# Reviewing minibinder mutations against a Blastomonas ACT domain protein

Target, an ACT domain protein from Blastomonas (possibly one domain of the full protein): MSCENWRFEVEAMIDPQSLLRVLGYFAQRSVVPDALQMRVGDDKMTISLTVSDLARAHALIVAAKLEQIVLVQSVRLDELEQTERERAAA

Starting minibinder: SKEALVRAFSEFRFAFSEDLYVLFAASADGRAYLGLYDPREDRFVAVYVQTRSSGDEFSFVRISDREELERALRVLGEFRREVVRLQ

The two are predicted to dock like this:
């Protein structure tokens, strides 16, 4: 099963617990983001997380769990480009 | 609100649950670090350095460089002791 790099885009209520709940679900799945960015808008906050080397099936499970968090309004999962060389070397 | 969220980051004490803590600390030279700390195992699951901060935006990248990780852990270690004591 191949592994890809992902970006999770989470829109959540402006609440101190939003980031903590999101990170908790990643930790529960033994997934550690490579990077995270948080931006606080007028009505909601956006949490962007980058994860490398994760199978599509696992990424979909994480996205589904994130959508179940009460403070989370939406989740978008985008696959990031991965070089052919890295895949061939596996 | 925005102010409450920014204040929470500035206070360096976040707790997700009894199983995982989010710690934020700054060194004297202005570098800020975020650590995901497991109090039961007494270890950091991951450590990040802050790469950007403006009023409404915060960015962190996971540290993989050994020397930077050691610096971050020294800074976060002092704060970690305080978090454990407060339980």
């Amino acid at each position: 099963m191949s592994c890809e790099n992902w970006r999770f885009e989470v829109e959540a209520m402006i609440d101190p617990q939003s980031l903590l709940r999101v990170l908790g679900y990643f930790a529960q799945r033994s997934v550690v983001p490579d990077a995270l960015q948080m931006r606080v808008g007028d009505d909601k906050m956006t949490i962007s997380l980058t994860v490398s080397d994760l199978a599509r099936a696992h990424a979909l499970i994480v996205a589904a769990k994130l959508e179940q968090i009460v403070l989370v309004q939406s989740v978008r999962l985008d696959e990031l480009e991965q070089t052919e060389r890295e895949r061939a070397a596996a | 609100s925005k102010e409450a969220l920014v204040r929470a980051f500035s206070e360096f004490r976040f707790a997700f649950s009894e199983d995982l803590y989010v710690l934020f600390a700054a060194s004297a030279d202005g570098r800020a670090y975020l650590g995901l700390y497991d109090p039961r195992e007494d270890r950091f699951v991951a450590v990040y350095v802050q790469t950007r901060s403006s009023g409404d935006e915060f960015s962190f990248v996971r540290i993989s460089d050994r020397e930077e990780l050691e610096r971050a852990l020294r800074v976060l270690g002092e704060f970690r002791r305080e978090v454990v004591r407060l339980q």

All structures here are computed, and each mutation's effect is inferred from how a model rates the interface rather than from measurement.

## L to I at position 5, F to Y at position 58

These binder mutations, in the first helix and fifth strand, are predicted to leave the complex about as stable. L5 rests against the target's P16, V40 and M45, whereas I5 finds no steady partner. Y58 keeps both the packing and the backbone hydrogen bond of F58 with target M38, so its hydroxyl seems tolerated. The starting design remains the current lead.

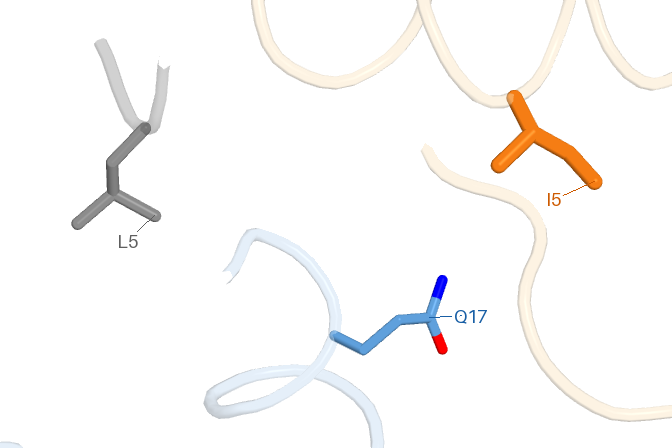
L to I at position 5 near target Q17, with the old binder laid onto the new pose, the old side chain gray, the new one orange and the target blue. Each close-up shows one of several predicted models, with close polar atoms joined by dashes; the discussion ignores those that don't recur across predictions.

## K to Q at position 2, A to V at position 46

This variant, altered in the binder's first helix and fourth strand, is predicted to destabilize the complex severely, and no reliable pose emerges. K2 lies against target V40 and G41 and forms a salt bridge with D42, which neutral glutamine cannot do. A46 only grazes target V32. Either mutation could be responsible, and neither is kept.

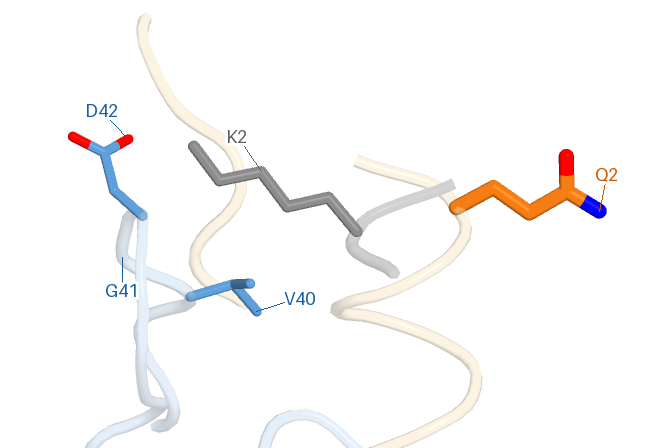
K to Q at position 2 with target V40, G41 and D42, the variant laid onto the earlier pose.

## S to G at position 59, R to K at position 62

Predicted stability hardly moves with these mutations in the binder's fifth strand. Position 59 only brushes target L36 and Q37 either way. K62 gives up the packing of R62 on target V32, but retains the backbone hydrogen bond to D34 and adds a salt bridge to it, perhaps an even trade. The current lead stands.

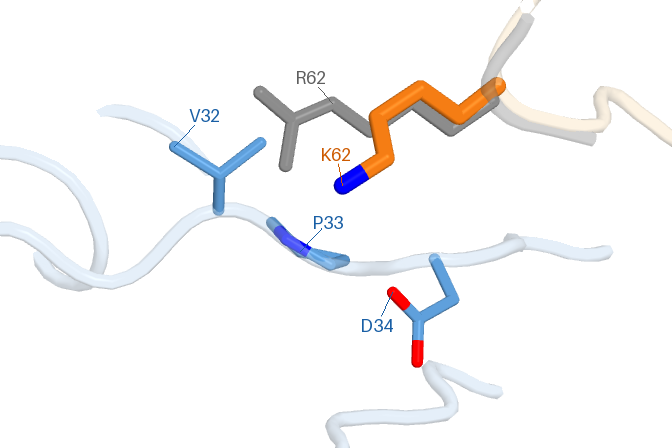
R to K at position 62 with target V32, P33 and D34.

## L to G at position 36, F to V at position 60

A large destabilization is predicted, with no trustworthy pose. In the current lead, L36 of the binder's third strand touches target L23, while F60 of the fifth packs against target L36 and pairs with its backbone. Shrinking both probably hollows out a hydrophobic contact, and glycine may also loosen the sheet. The variant is dropped.

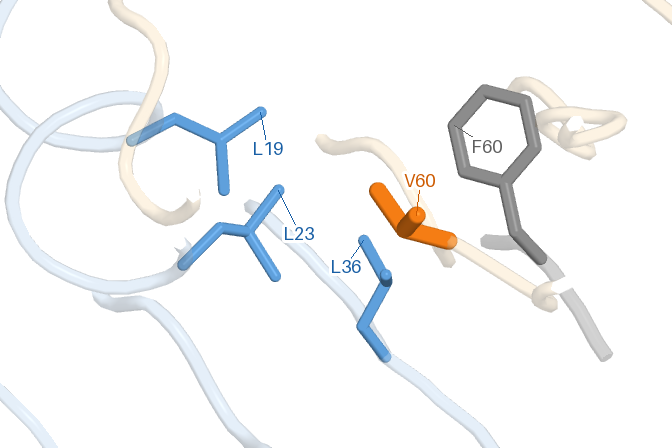
F to V at position 60 with target L19, L23 and L36, the variant laid onto the earlier pose.

## F to Y at position 9, F to Q at position 16

The model predicts neither gain nor loss from these mutations in the binder's first helix and first strand. F9 packs against target L19 and M38, while Y9 only skims L19. Q16 loses a faint contact with target L20, and binder K2 loses its salt bridge. The contacts do not explain why this costs so little. Neither mutation is adopted.

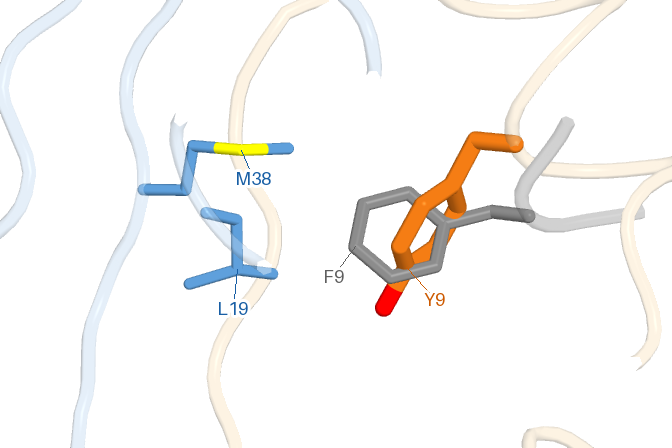
F to Y at position 9 with target L19 and M38.

## E to N at position 18, A to M at position 46

Together these are predicted to stabilize the complex. In a binder loop, N18 reaches target G24, where E18 had no steady contact. On the fourth strand, A46 barely met target V32, but M46 spreads across F26, A27, V32 and P33. A long, flexible, nonpolar side chain suits that hydrophobic patch, though its contribution is not isolated. Binder R62 also gains a salt bridge to target D34. This variant becomes the current lead.

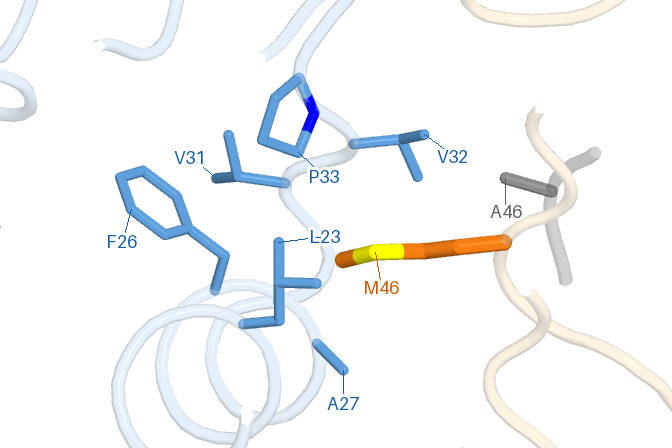
A to M at position 46 with target L23, F26, A27, V31, V32 and P33.

## F to A at position 16, Y to F at position 21

The pair is predicted to stabilize the complex further. F16, in the binder's first strand, has no steady contact in the current lead, whereas A16 nestles against target P16 and L20. Loop residue F21, previously out of contact as tyrosine, grazes target L20. Binder K2, V6 and F14 gain packing on target I14, V40 and P16 respectively, although A15 and N18 lose theirs. Removing bulk may let the surfaces settle closer. Both mutations carry forward.

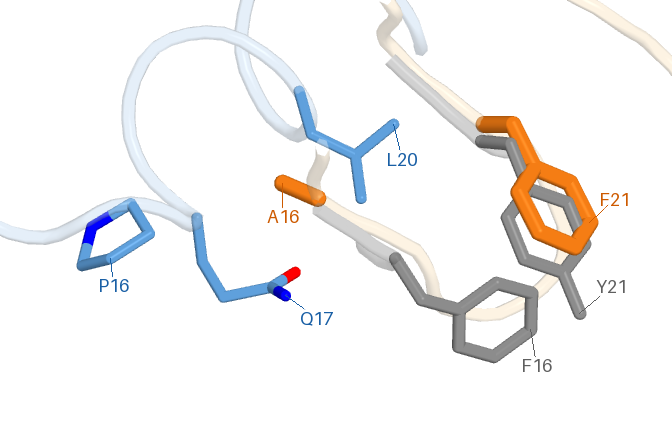
F to A at position 16 and Y to F at position 21 with target P16, Q17 and L20, the old binder laid onto the new pose.

## L to I at position 5, D to N at position 56

Here the complex is predicted to be destabilized. Binder I5 trades the packing of L5 on target M45 for a glancing contact with M38. Loop residue N56 keeps the packing and backbone pairing of D56 with target V40, and adds a hydrogen bond. Yet the pose shifts, and binder K2 stops packing on target I14, V40 and G41. Losing a negative charge near target R39 might contribute. The current lead is retained.

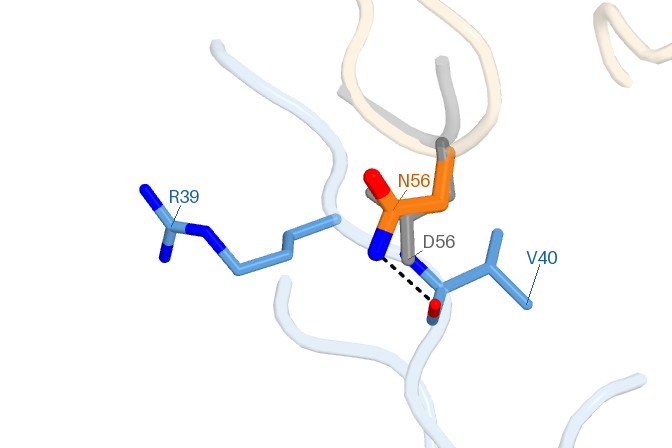
D to N at position 56 with target R39 and V40.

## K to I at position 2, E to S at position 57

These mutations are predicted to destabilize the complex. Binder I2 holds none of the contacts of K2 with target I14, V40, G41 and D42. On the fifth strand, S57 replaces a salt bridge to target R39 with a hydrogen bond to Q37. Two charge pairs disappear, along with some packing on target P16 and V40, plausibly explaining the decline. Neither mutation is kept.

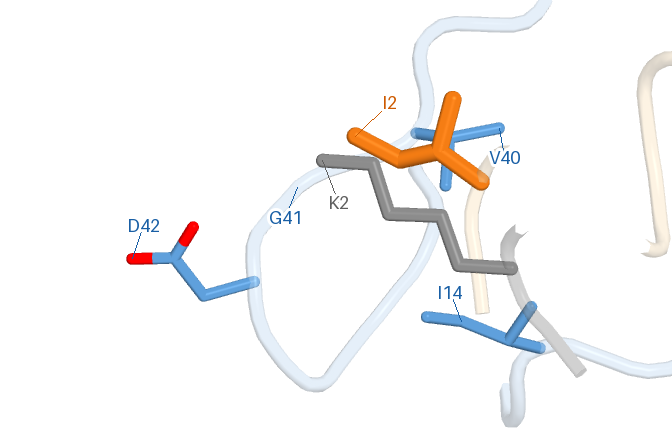
K to I at position 2 with target I14, V40, G41 and D42.

## L to A at position 5, D to S at position 56

Destabilization is the prediction for this pair. Binder A5 no longer reaches target M45 and only brushes I14 and V40. S56 preserves the contacts with target V40 and adds a hydrogen bond but, like asparagine, lacks the charge. Packing on target I14 and P16 also thins. The smaller helix residue, the neutral loop residue or both may be at fault, and the variant is set aside.

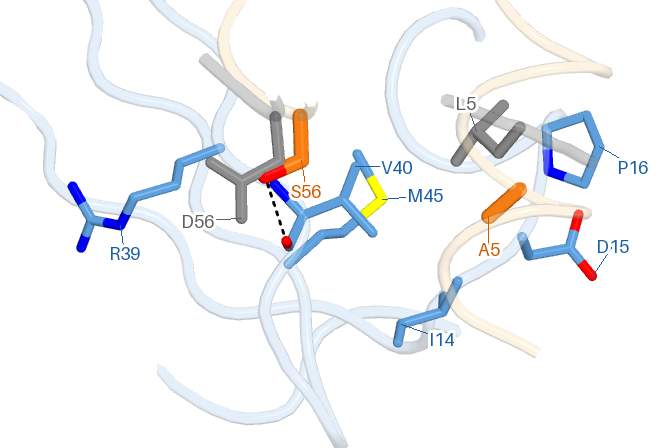
D to S at position 56 and L to A at position 5 with target I14, D15, P16, R39, V40 and M45.

## Y to R at position 48, R to T at position 62

The complex is predicted to be strongly destabilized, with no dependable pose. Y48, on the binder's fourth strand, covers target P33 and L36 and hydrogen-bonds to the P33 backbone. R62 engages target V32 and D34. Arginine at 48 likely suits that nonpolar surface poorly, and threonine cannot form the D34 salt bridge. The current lead stays.

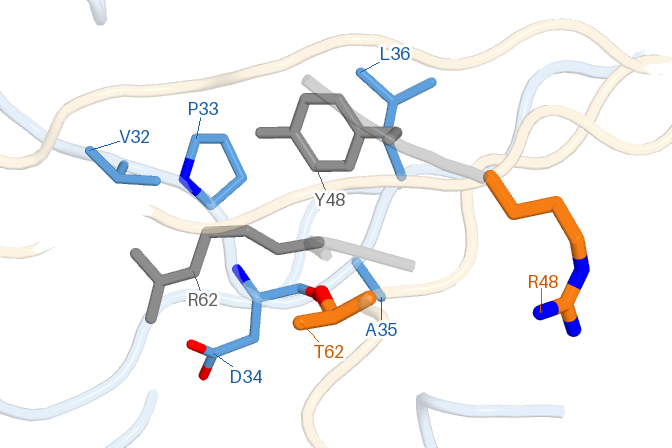
Y to R at position 48 and R to T at position 62 with target V32, P33, D34, A35 and L36.

## Y to N at position 48, F to K at position 60

This combination is predicted to destabilize the complex sharply. Binder N48 barely reaches target L36, and K60 only grazes target D34, losing the backbone pairing of F60. The pose shifts and binder K2 loses its packing. Replacing both rings with polar groups probably deprives target L36 of its hydrophobic cover. The variant is discarded.

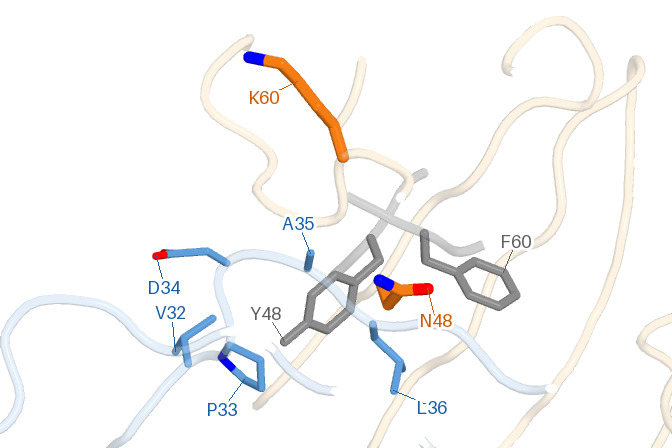
Y to N at position 48 and F to K at position 60 with target V32, P33, D34, A35 and L36.

## M to K at position 46, Y to F at position 48

These fourth-strand binder mutations are predicted to destabilize the complex greatly, leaving its pose uncertain. Lysine would put a charge where M46 meets target L23, F26, A27, V32 and P33. Phenylalanine keeps the ring but lacks the hydroxyl for bonding to the P33 backbone. Burying a charge seems the larger cost, but the two are not separated. Neither is adopted.

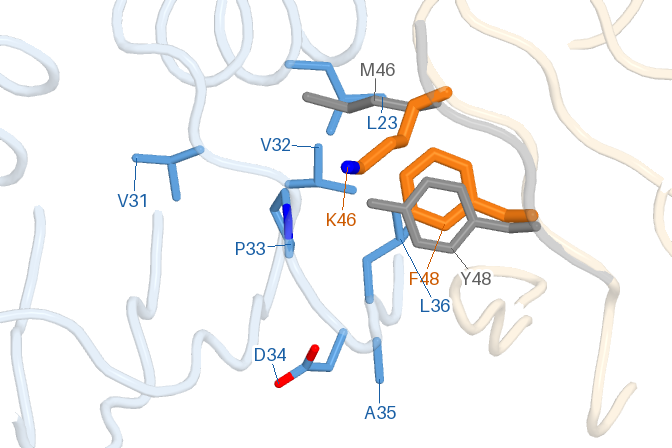
M to K at position 46 and Y to F at position 48 with target L23, V31, V32, P33, D34, A35 and L36, the variant laid onto the earlier pose.

## K to R at position 2, V to A at position 22

The model predicts a destabilized complex. Despite its positive charge, binder R2 keeps none of the lysine's contacts, suggesting that shape matters too. A22, in the second strand, still touches target L20 as valine did, but binder F14 and A16 leave target P16, and S17 loses its hydrogen bond to Q17. The current lead is unchanged.

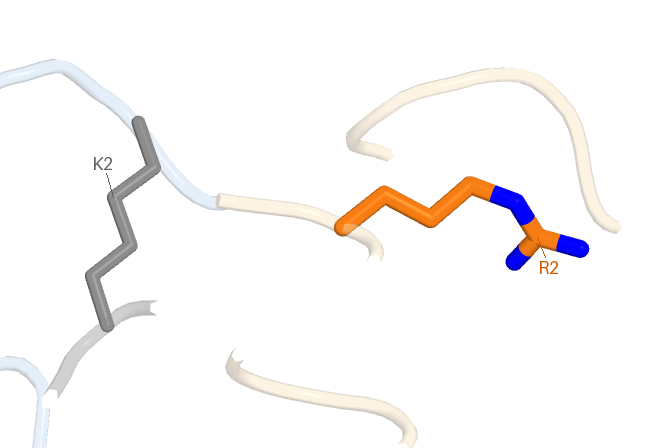
K to R at position 2, the old binder laid onto the new pose, with no target residue close enough to draw.

## A to G at position 16, S to D at position 17

Changing these first-strand binder residues is predicted to destabilize the complex. G16 loses the alanine's packing on target P16 and L20 and merely brushes R21, while D17 loses the backbone hydrogen bond to target Q17. Binder A8 and F9 gain contacts, but K2 loses its salt bridge. Glycine may be too small or flexible here, though aspartate could also be responsible. Both are dropped.

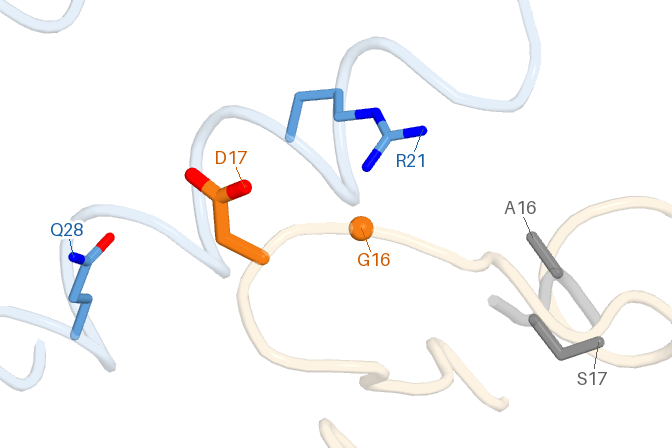
A to G at position 16 and S to D at position 17 with target R21 and Q28, the old binder laid onto the new pose.

## L to D at position 20

This single mutation in a binder loop is predicted to stabilize the complex. The leucine barely touches target L20 and G24, whereas aspartate hydrogen-bonds to Q28. Binder F9, N18 and F21 gain packing on target L19, L20 and G24 respectively, while A16, V22 and L34 each lose a contact. A polar partner for the glutamine amide appears more useful than an underused hydrophobic group. The variant becomes the current lead.

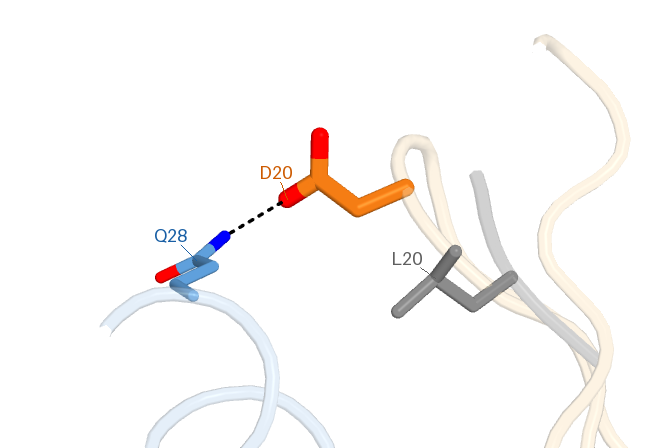
L to D at position 20 with target Q28, the old binder laid onto the new pose.

## L to I at position 5

Alone, this mutation has no appreciable predicted effect on stability. The binder's helix residue exchanges target M45 for I14, D15 and P16. That tolerance hints that the earlier loss with isoleucine owed more to N56, although the background differs. Leucine stays.

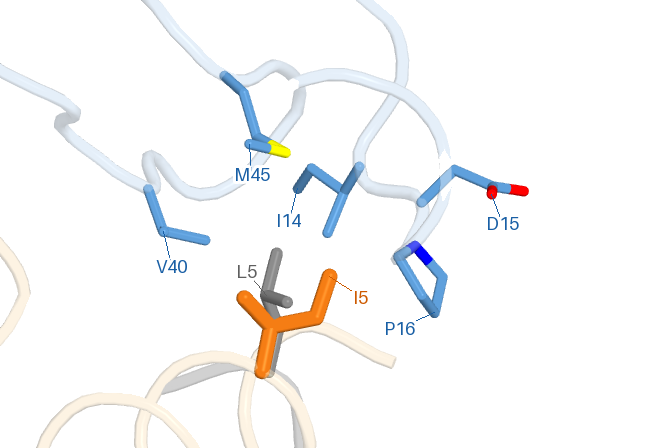
L to I at position 5 with target I14, D15, P16, V40 and M45.

## D to E at position 56

The complex is predicted to be about equally stable. Binder E56 keeps the packing and backbone bond with target V40, and K2 gains a hydrogen bond to the target's G41 backbone. This fits a preference for negative charge at 56, without proving it. Aspartate is retained.

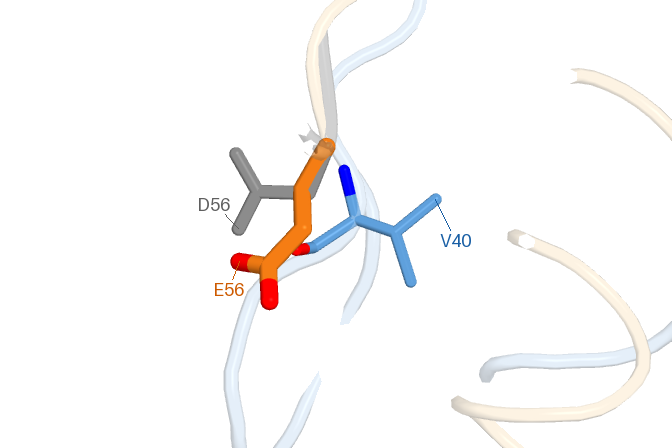
D to E at position 56 with target V40.

## The final design

The best design overall carries F to A at position 16, E to N at 18, L to D at 20, Y to F at 21 and A to M at 46. Its complex is predicted to be far more stable than the starting one, with a confidently modelled interface.

Final sequence: SKEALVRAFSEFRFAASNDDFVLFAASADGRAYLGLYDPREDRFVMVYVQTRSSGDEFSFVRISDREELERALRVLGEFRREVVRLQ

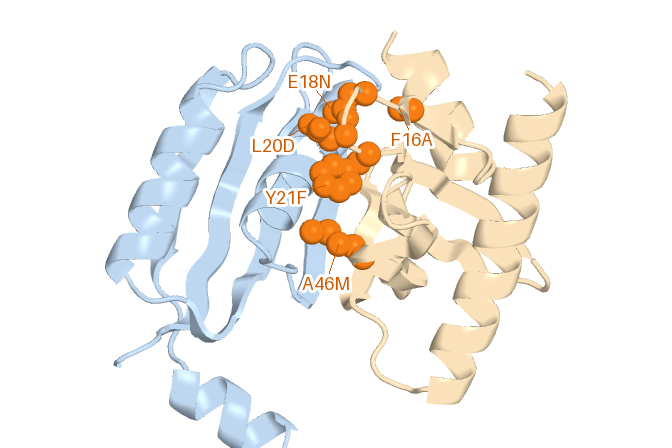
The whole final complex, with the target pale blue, the binder pale orange and side chains that differ from the start as orange spheres.

## What this target wants from a binder

The predictions favor backbone pairing of binder positions 56, 58, 60 and 62 with target V40, M38, L36 and D34. Beside it, they favor hydrophobic cover: binder L36 on target L23, M46 across the patch from L23 to P33, and the rings of Y48 and F60 on target L36. Position 58 accepts phenylalanine or tyrosine.

Around the edges, they favor binder K2 facing target D42, E57 near R39, an acidic residue at 56, and arginine or lysine at 62. Leucine or isoleucine serves at 5, and alanine at 16. Aspartate at 20, facing target Q28, is the only gain traced to a single mutation.

Avoid shrinking the hydrophobic residues at binder positions 36, 46, 48 and 60 or making them polar, and be wary of replacing K2 or putting glycine at 16. These cautions come from paired mutations, so each position's share of the predicted loss remains uncertain.